# Mutating a nanobody against a DUF3368 protein

The target is a DUF3368 domain-containing protein from unclassified Betaproteobacteria, possibly a single domain of it.

Target sequence: MAEERLVISDASPLIGLAAAHGFKLLRRLFSVVSVTPEVRGEVLADEKLPGAPQLRAALRARWIRVLRGKWPEPEFSRLGEGEASILRAVANLGGDTIVILDDEAVRREAVRLRIAVTGTLGILAVARRRSLIPAVRPHLARLVEHGFYFSQDFARELLRSVGEE

Starting nanobody, numbered sequentially along the chain: EVQLVESGGGQVETGGSLRLSCQASGSTFGLLNMAWFRQRPGKEREFVATILIGSSSTTYGSSVKGRFTISRDNAKSTVYLQMNSLKPEDTAVYYCYAVLLGFSSWGQGTQVTVSS

Co-folded model of the target and the binder:
Amino acid sequence: MAEERLVISDASPLIGLAAAHGFKLLRRLFSVVSVTPEVRGEVLADEKLPGAPQLRAALRARWIRVLRGKWPEPEFSRLGEGEASILRAVANLGGDTIVILDDEAVRREAVRLRIAVTGTLGILAVARRRSLIPAVRPHLARLVEHGFYFSQDFARELLRSVGEE
Amino acid sequence: EVQLVESGGGQVETGGSLRLSCQASGSTFGLLNMAWFRQRPGKEREFVATILIGSSSTTYGSSVKGRFTISRDNAKSTVYLQMNSLKPEDTAVYYCYAVLLGFSSWGQGTQVTVSS
Repeated sequence: MAEERLVISDASPLIGLAAAHGFKLLRRLFSVVSVTPEVRGEVLADEKLPGAPQLRAALRARWIRVLRGKWPEPEFSRLGEGEASILRAVANLGGDTIVILDDEAVRREAVRLRIAVTGTLGILAVARRRSLIPAVRPHLARLVEHGFYFSQDFARELLRSVGEE
Repeated sequence: EVQLVESGGGQVETGGSLRLSCQASGSTFGLLNMAWFRQRPGKEREFVATILIGSSSTTYGSSVKGRFTISRDNAKSTVYLQMNSLKPEDTAVYYCYAVLLGFSSWGQGTQVTVSS
């Protein structure tokens, strides 16, 4: 078995994948996913958004885990609390890490810092290429129905890349 | 699996311009977050510019902001770095960098030399 990569998710991909009926894809792709205490709090605090029941179940089943450290550094004053907590965790834990983030500014910062990053739509793309889902288009439709925003150019490129134009 | 090949490097005088290209091979170009990094003599590799999936979200390093422009042409699977108002301190090996679904890949680099 290759050494397991640390996979840390932000709130938005958890909520989005839950809304799109793709939450369990995280388990199938990564086996174990981590969240910071800040992200856990964010997802569980809003009972009106999708994701809270799925996160509770995943925590109980221990395939989503809460990182135990709290790190004040580095400072990311222009980011939200959950997003900053993720980048701090990567900086302090080190090692081979993937972060799952949707906010464009935060993803640009991750790229700038050479942190391996993907987002909700990237998860769907990988799942489709691994035949874990028969098509991406129904999942995108559910994201739109739930007000999840993404670039039309990105959606078009994703559909083209998996042959669903 | 993505292979990245840079081109367009060379020698130019201070104040001049160059356009670097990075061509990606593979079926997932439209899903790539792309960036340029550079390594100046005796220094660590540093961030130059990034462009996220699509064509609208970019960020630049402070030393190149206003002089360099990153762009992409998805039909050609290519990312560009337009470098204007070049200075001797821009002399470096420039590397194309791509992040694909949590994995990253580097090109082999292209040399840019800016002479007085």

All structures and binding effects described here were computed rather than measured.

## The three CDR loops

The first mutant combined N33L and G102R. In CDR1, Asn33 grazed target Arg107, Val111 and Val117, while in CDR3 the backbone of Gly102 hydrogen-bonded to target Arg5. The pair was predicted to be highly unfavorable for binding, so the starting design remained the current lead. No reliable pose emerged. A bulky cation near Arg5 may have been repelled, although N33L could also have contributed.

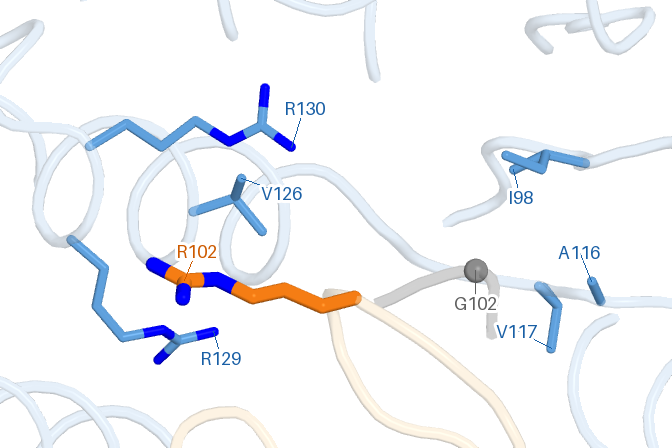
G102R overlaid on the earlier pose near target Ile98, Ala116 and Val117, with the old side chain gray, the new one orange and target residues blue. Here and below, any dashes link polar atoms that lie close in one sampled model; the text goes by what most predictions agree on, which may be fewer bonds.

S55N and S57H changed two CDR2 serines: Ser55 had no stable contact, and Ser57 hydrogen-bonded to target Arg108. This variant probably bound less strongly, according to the prediction, and was dropped. Asn55 stayed unengaged, while His57 lay against Arg108 and hydrogen-bonded to target Glu104 instead. That exchange of partners may have been a poor trade.

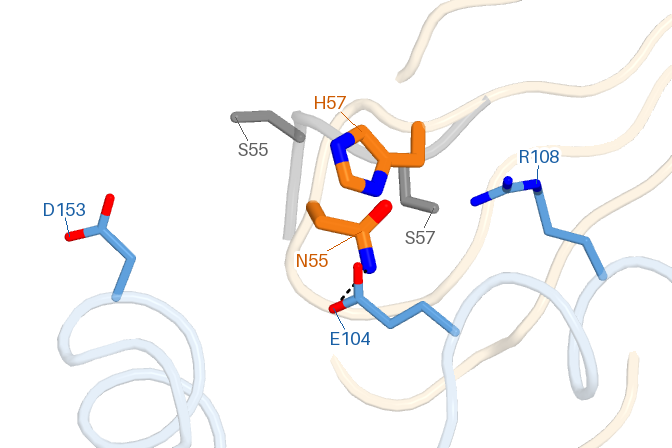
S57H and S55N with target Glu104, Arg108 and Asp153.

L52N replaced a CDR2 leucine resting against target Glu104, Arg107 and Arg108, and G102A replaced the glycine bonded to target Arg5. In our computational screen, they were predicted to weaken binding greatly and were discarded. Asn52 retained only Arg108, and Ala102 touched target Ile98 but lost the Arg5 bond. A new bond from binder Ser55 to Glu104 apparently could not compensate.

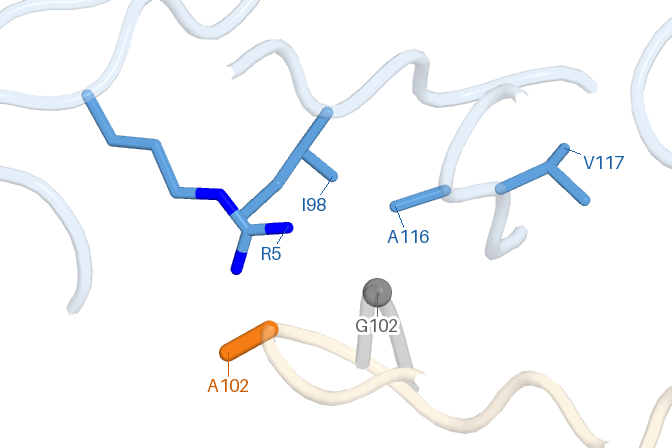
G102A with target Arg5, Ile98, Ala116 and Val117.

S27L altered a CDR1 serine with no lasting contact, and T50R a CDR2 threonine lying against target Arg108. Next to the current lead, this mutant was predicted to bind far worse and was rejected. It could not be placed reliably. Arg50 would bring bulk and positive charge to an arginine-rich helix, making it the likelier cause.

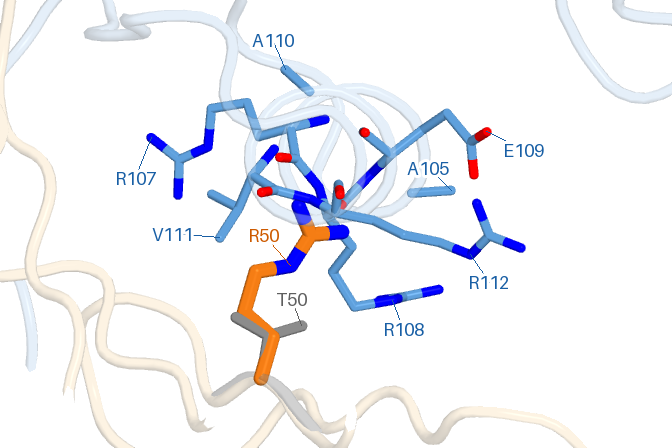
T50R overlaid on the earlier pose, with target Arg107, Arg108, Val111 and Arg112.

T58N changed a CDR2 residue that only brushed target Arg108, while Y97D removed a CDR3 ring packed against target Val111. Predicted binding after these mutations was much weaker, and neither was kept. The pose became uncertain, perhaps because a short, charged aspartate cannot cover a hydrophobic valine as tyrosine does.

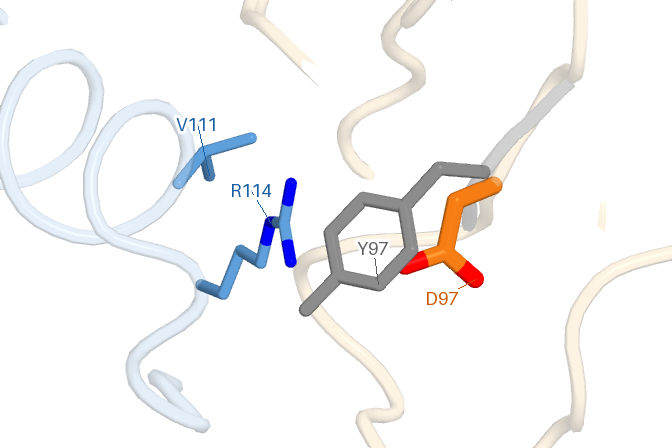
Y97D overlaid on the earlier pose, with target Val111 and Arg114.

## CDR2 and CDR1 at the Arg108 helix and Phe154

L52K and T59I both faced target Arg108: Leu52 touched it along with Glu104 and Arg107, and Thr59 both hydrogen-bonded to it and lay against it. The computed outcome, relative to the current lead, was a large loss, and the pair was discarded. No dependable complex was modelled. Lysine would add positive charge beside two arginines, and isoleucine lacks threonine's hydroxyl, so either could have hurt.

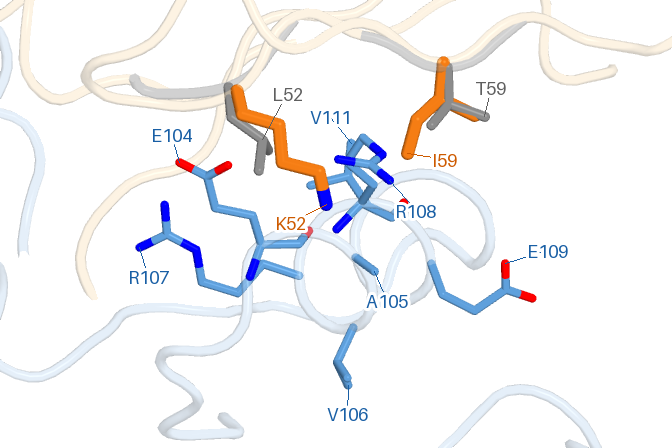
L52K and T59I overlaid on the earlier pose, with target Glu104, Arg107 and Arg108.

L32Y changed a CDR1 residue without a steady partner, and I53A shortened a CDR2 side chain touching target Phe154. Together they were predicted to be favorable for binding, and this mutant became the current lead. Tyr32 made no stable contact, and Ala53 still reached Phe154. Binder Ser55 gained a hydrogen bond to target Glu104, and the Thr58 backbone gained one to target Arg108. The smaller residue may have let CDR2 settle closer, though an indirect effect of Tyr32 is possible.

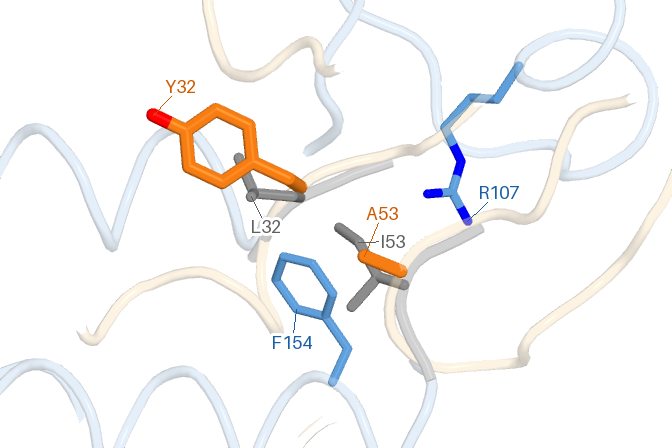
I53A and L32Y with target Arg107 and Phe154.

S27A and T59V came next. In the new lead, the Ser27 backbone hydrogen-bonded to target Arg160, and Thr59 still bonded to target Arg108. The variant was predicted to bind less strongly and was set aside. Ala27 lost its contact, and Val59 touched Arg108 without bonding. Valine has nearly threonine's shape, which suggests that the hydroxyl mattered, although the lost Arg160 bond could share the blame.

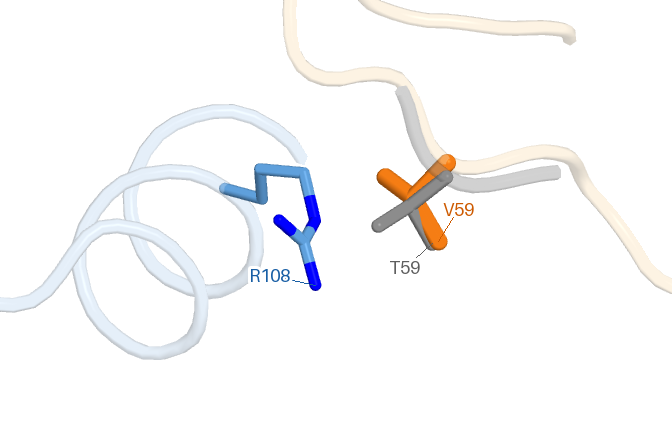
T59V with target Arg108.

A53T and G54S enlarged neighboring CDR2 residues. Ala53 touched target Phe154, and Gly54 skimmed target Ser151, Asp153 and Phe154. Our screen predicted that they would weaken binding sharply, so the lead stood. Both new residues contacted Phe154 and the Ser54 backbone bonded to Ser151, but binder Leu31 lost target Glu157. Added contacts did not mean a better fit, possibly because this turn needs glycine's flexibility or has little room.

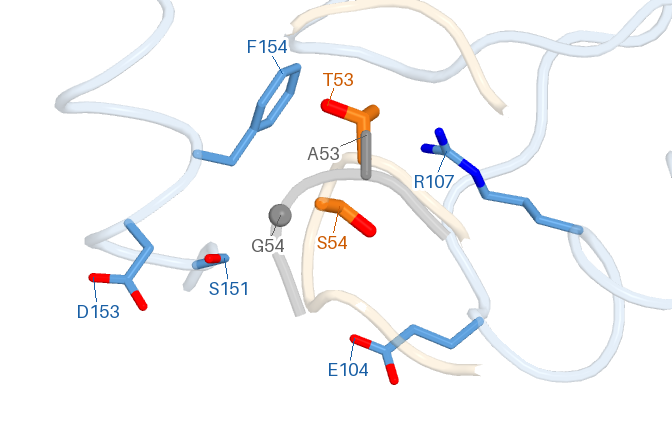
G54S and A53T with target Ser151, Asp153 and Phe154.

L31M and N33F both lay in CDR1, where Leu31 contacted target Phe154, Glu157 and Leu158, and Asn33 now touched target Val111. Next to the current lead, the mutant was predicted to bind about equally well, and it was not adopted. Met31 gave up Glu157, while Phe33 spread across target Arg107, Val111 and Val117. Small gains and losses may have cancelled.

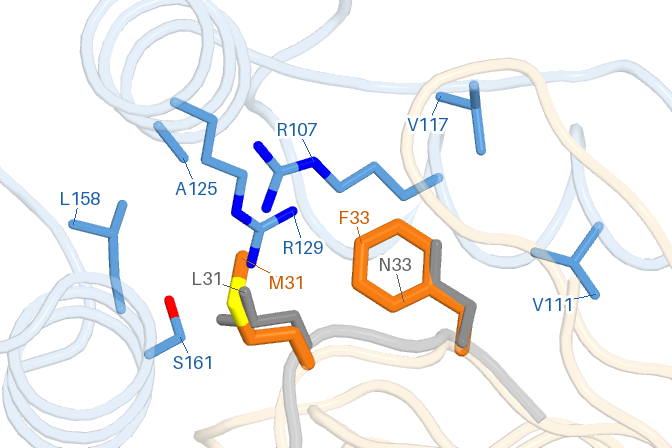
L31M and N33F with target Arg107, Val111, Val117 and Leu158.

L31W enlarged the same CDR1 leucine, and L101I reshaped a CDR3 leucine touching target Thr118 and Val126. Predicted binding after these mutations was about the same, leaving the lead in place. Trp31 kept target Phe154, reached Ala125, Arg129 and Val162, and hydrogen-bonded to Ser161, while Ile101 added target Phe30 and Ile123. However, Trp31 left Glu157 and Leu158, and binder Ala53 lost Phe154, so the ring may have rearranged the packing more than improved it.

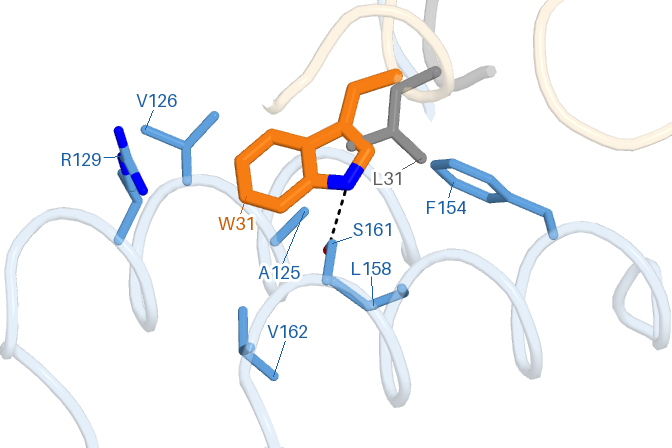
L31W with target Ala125, Arg129, Phe154, Ser161 and Val162.

N33S shortened the asparagine on target Val111, and G54P stiffened the turn beside target Phe154. The predicted outcome against the current lead was a large loss, and both were dropped. Ser33 only grazed target Arg107. Pro54 touched Phe154, but binder Ala53 lost that contact and Thr58 lost its bond to target Arg108. As with serine at 54, replacing glycine may have distorted CDR2, although N33S also gave up packing.

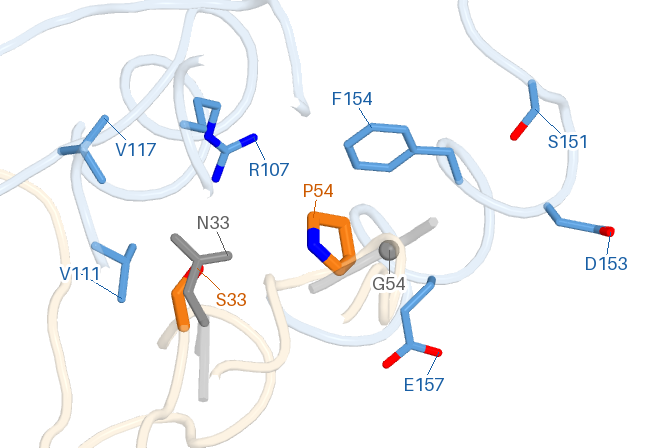
G54P and N33S with target Arg107, Val111 and Phe154.

T50A and L52A trimmed two CDR2 side chains that together covered target Glu104, Arg107, Arg108 and Val111. They were predicted to be very unfavorable for binding and were rejected. The pose was unreliable, probably because two methyl groups offered this helix too little surface.

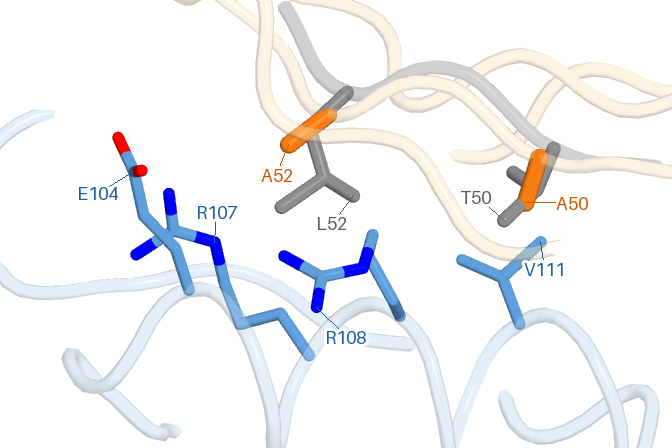
L52A and T50A with target Glu104, Arg107, Arg108 and Val111.

## CDR3 and CDR2 around Val126, Val111 and Arg107

L100Y and S104T changed two CDR3 residues that had no consistent target contact. This variant probably bound more strongly, by our prediction, and became the current lead. Tyr100 reached target Val126, while Thr104 and binder Val99 both met target Ala116. The ring and the extra methyl group plausibly extended the hydrophobic contact, though their contributions were not separated.

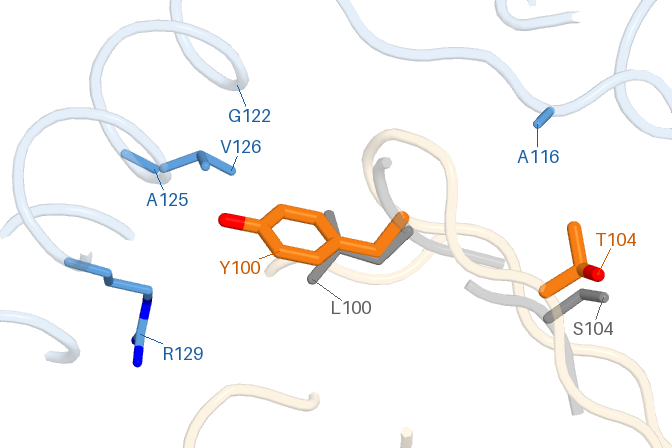
L100Y and S104T with target Ala116, Val126 and Arg129.

L52P replaced the leucine on target Glu104, Arg107 and Arg108, and Y97S the tyrosine now touching target Val111 and Arg114. The screen predicted that they would weaken binding severely, so neither was retained. No trustworthy pose remained. Proline may have strained CDR2, and serine would leave Val111 largely uncovered.

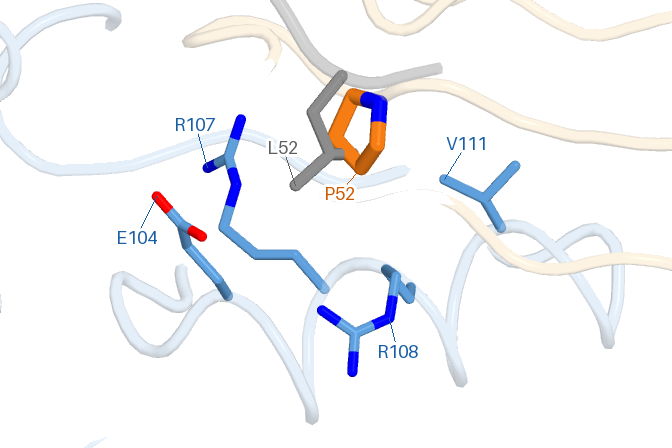
L52P with target Glu104, Arg107, Arg108 and Val111.

L52E put an acid at the same CDR2 site, and L101F enlarged the CDR3 leucine contacting target Phe30, Thr118 and Val126. Next to the current lead, this mutant was predicted to bind better, and it took over as lead. Glu52 kept target Glu104 and Arg108 and formed a salt bridge with Arg107, while Phe101 lay across target Gly122, Ala125 and Val126. Binder Val99 gained target Val111, although Asn33 lost it and Ser57 lost its Arg108 bond.

Glutamate seems to offer both reach and complementary charge, a combination that Asn, Lys, Ala and Pro lacked at 52. A flat ring should also suit a helix face made of small residues, so neither mutation can take sole credit.

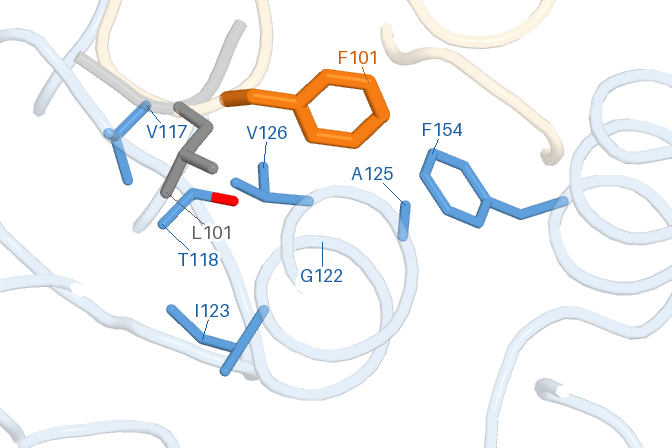
L101F with target Gly122, Ala125 and Val126.

Y97T and F101S removed two CDR3 rings, one on target Val111 and the other on target Gly122, Ala125 and Val126. Predicted binding after these mutations was far weaker, and the lead was unchanged. The mutant had no reliable pose, probably because small polar residues could not cover those hydrophobic patches.

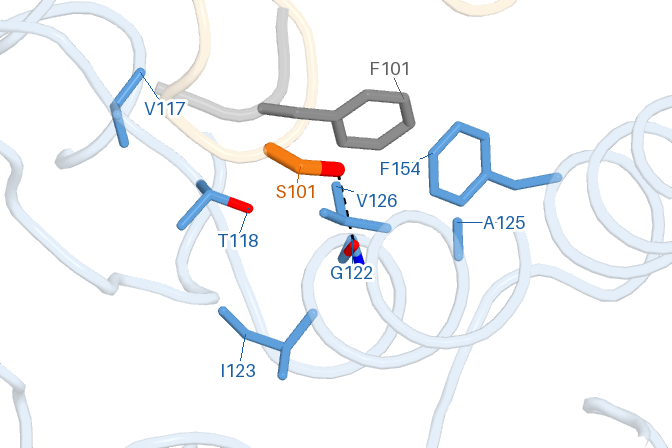
F101S with target Gly122, Ala125 and Val126.

## The whole interface

The best design carried L32Y, L52E, I53A, L100Y, L101F and S104T. It was predicted to bind far better than the start, with a confidently modelled interface.

Final sequence: EVQLVESGGGQVETGGSLRLSCQASGSTFGLYNMAWFRQRPGKEREFVATIEAGSSSTTYGSSVKGRFTISRDNAKSTVYLQMNSLKPEDTAVYYCYAVYFGFTSWGQGTQVTVSS

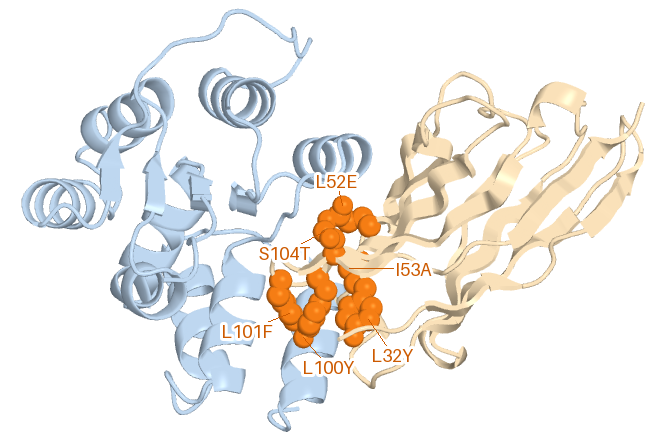
The final complex, with the target pale blue, the binder pale orange and side chains that differ from the start as orange spheres.

Because mutations came in pairs, preferences at single positions remain inferences. At the target's Arg107 and Arg108, the predictions favor glutamate at binder position 52, threonine at 50 and a hydroxyl at 59, with Ser55 bonding to target Glu104. Near target Phe154, they favor small Ala53 and Gly54 beside hydrophobic Leu31, where larger residues brought no clear gain.

In CDR3, they favor nonpolar coverage: Tyr97 and Val99 on target Val111, Thr104 on Ala116, and Phe101 on Gly122, Ala125 and Val126. Tyr100 added a hydrogen bond to target Arg129 in the final model, and Gly102 kept its backbone bond to Arg5. Framework residues Phe37, Arg45, Phe47 and Trp106, never mutated, held target Arg112 and Arg114.

The predictions argue against adding positive charge near the target's arginines, shortening residues 50 and 52, replacing Gly54 or Gly102, and exchanging the rings at 97 and 101 for small polar side chains.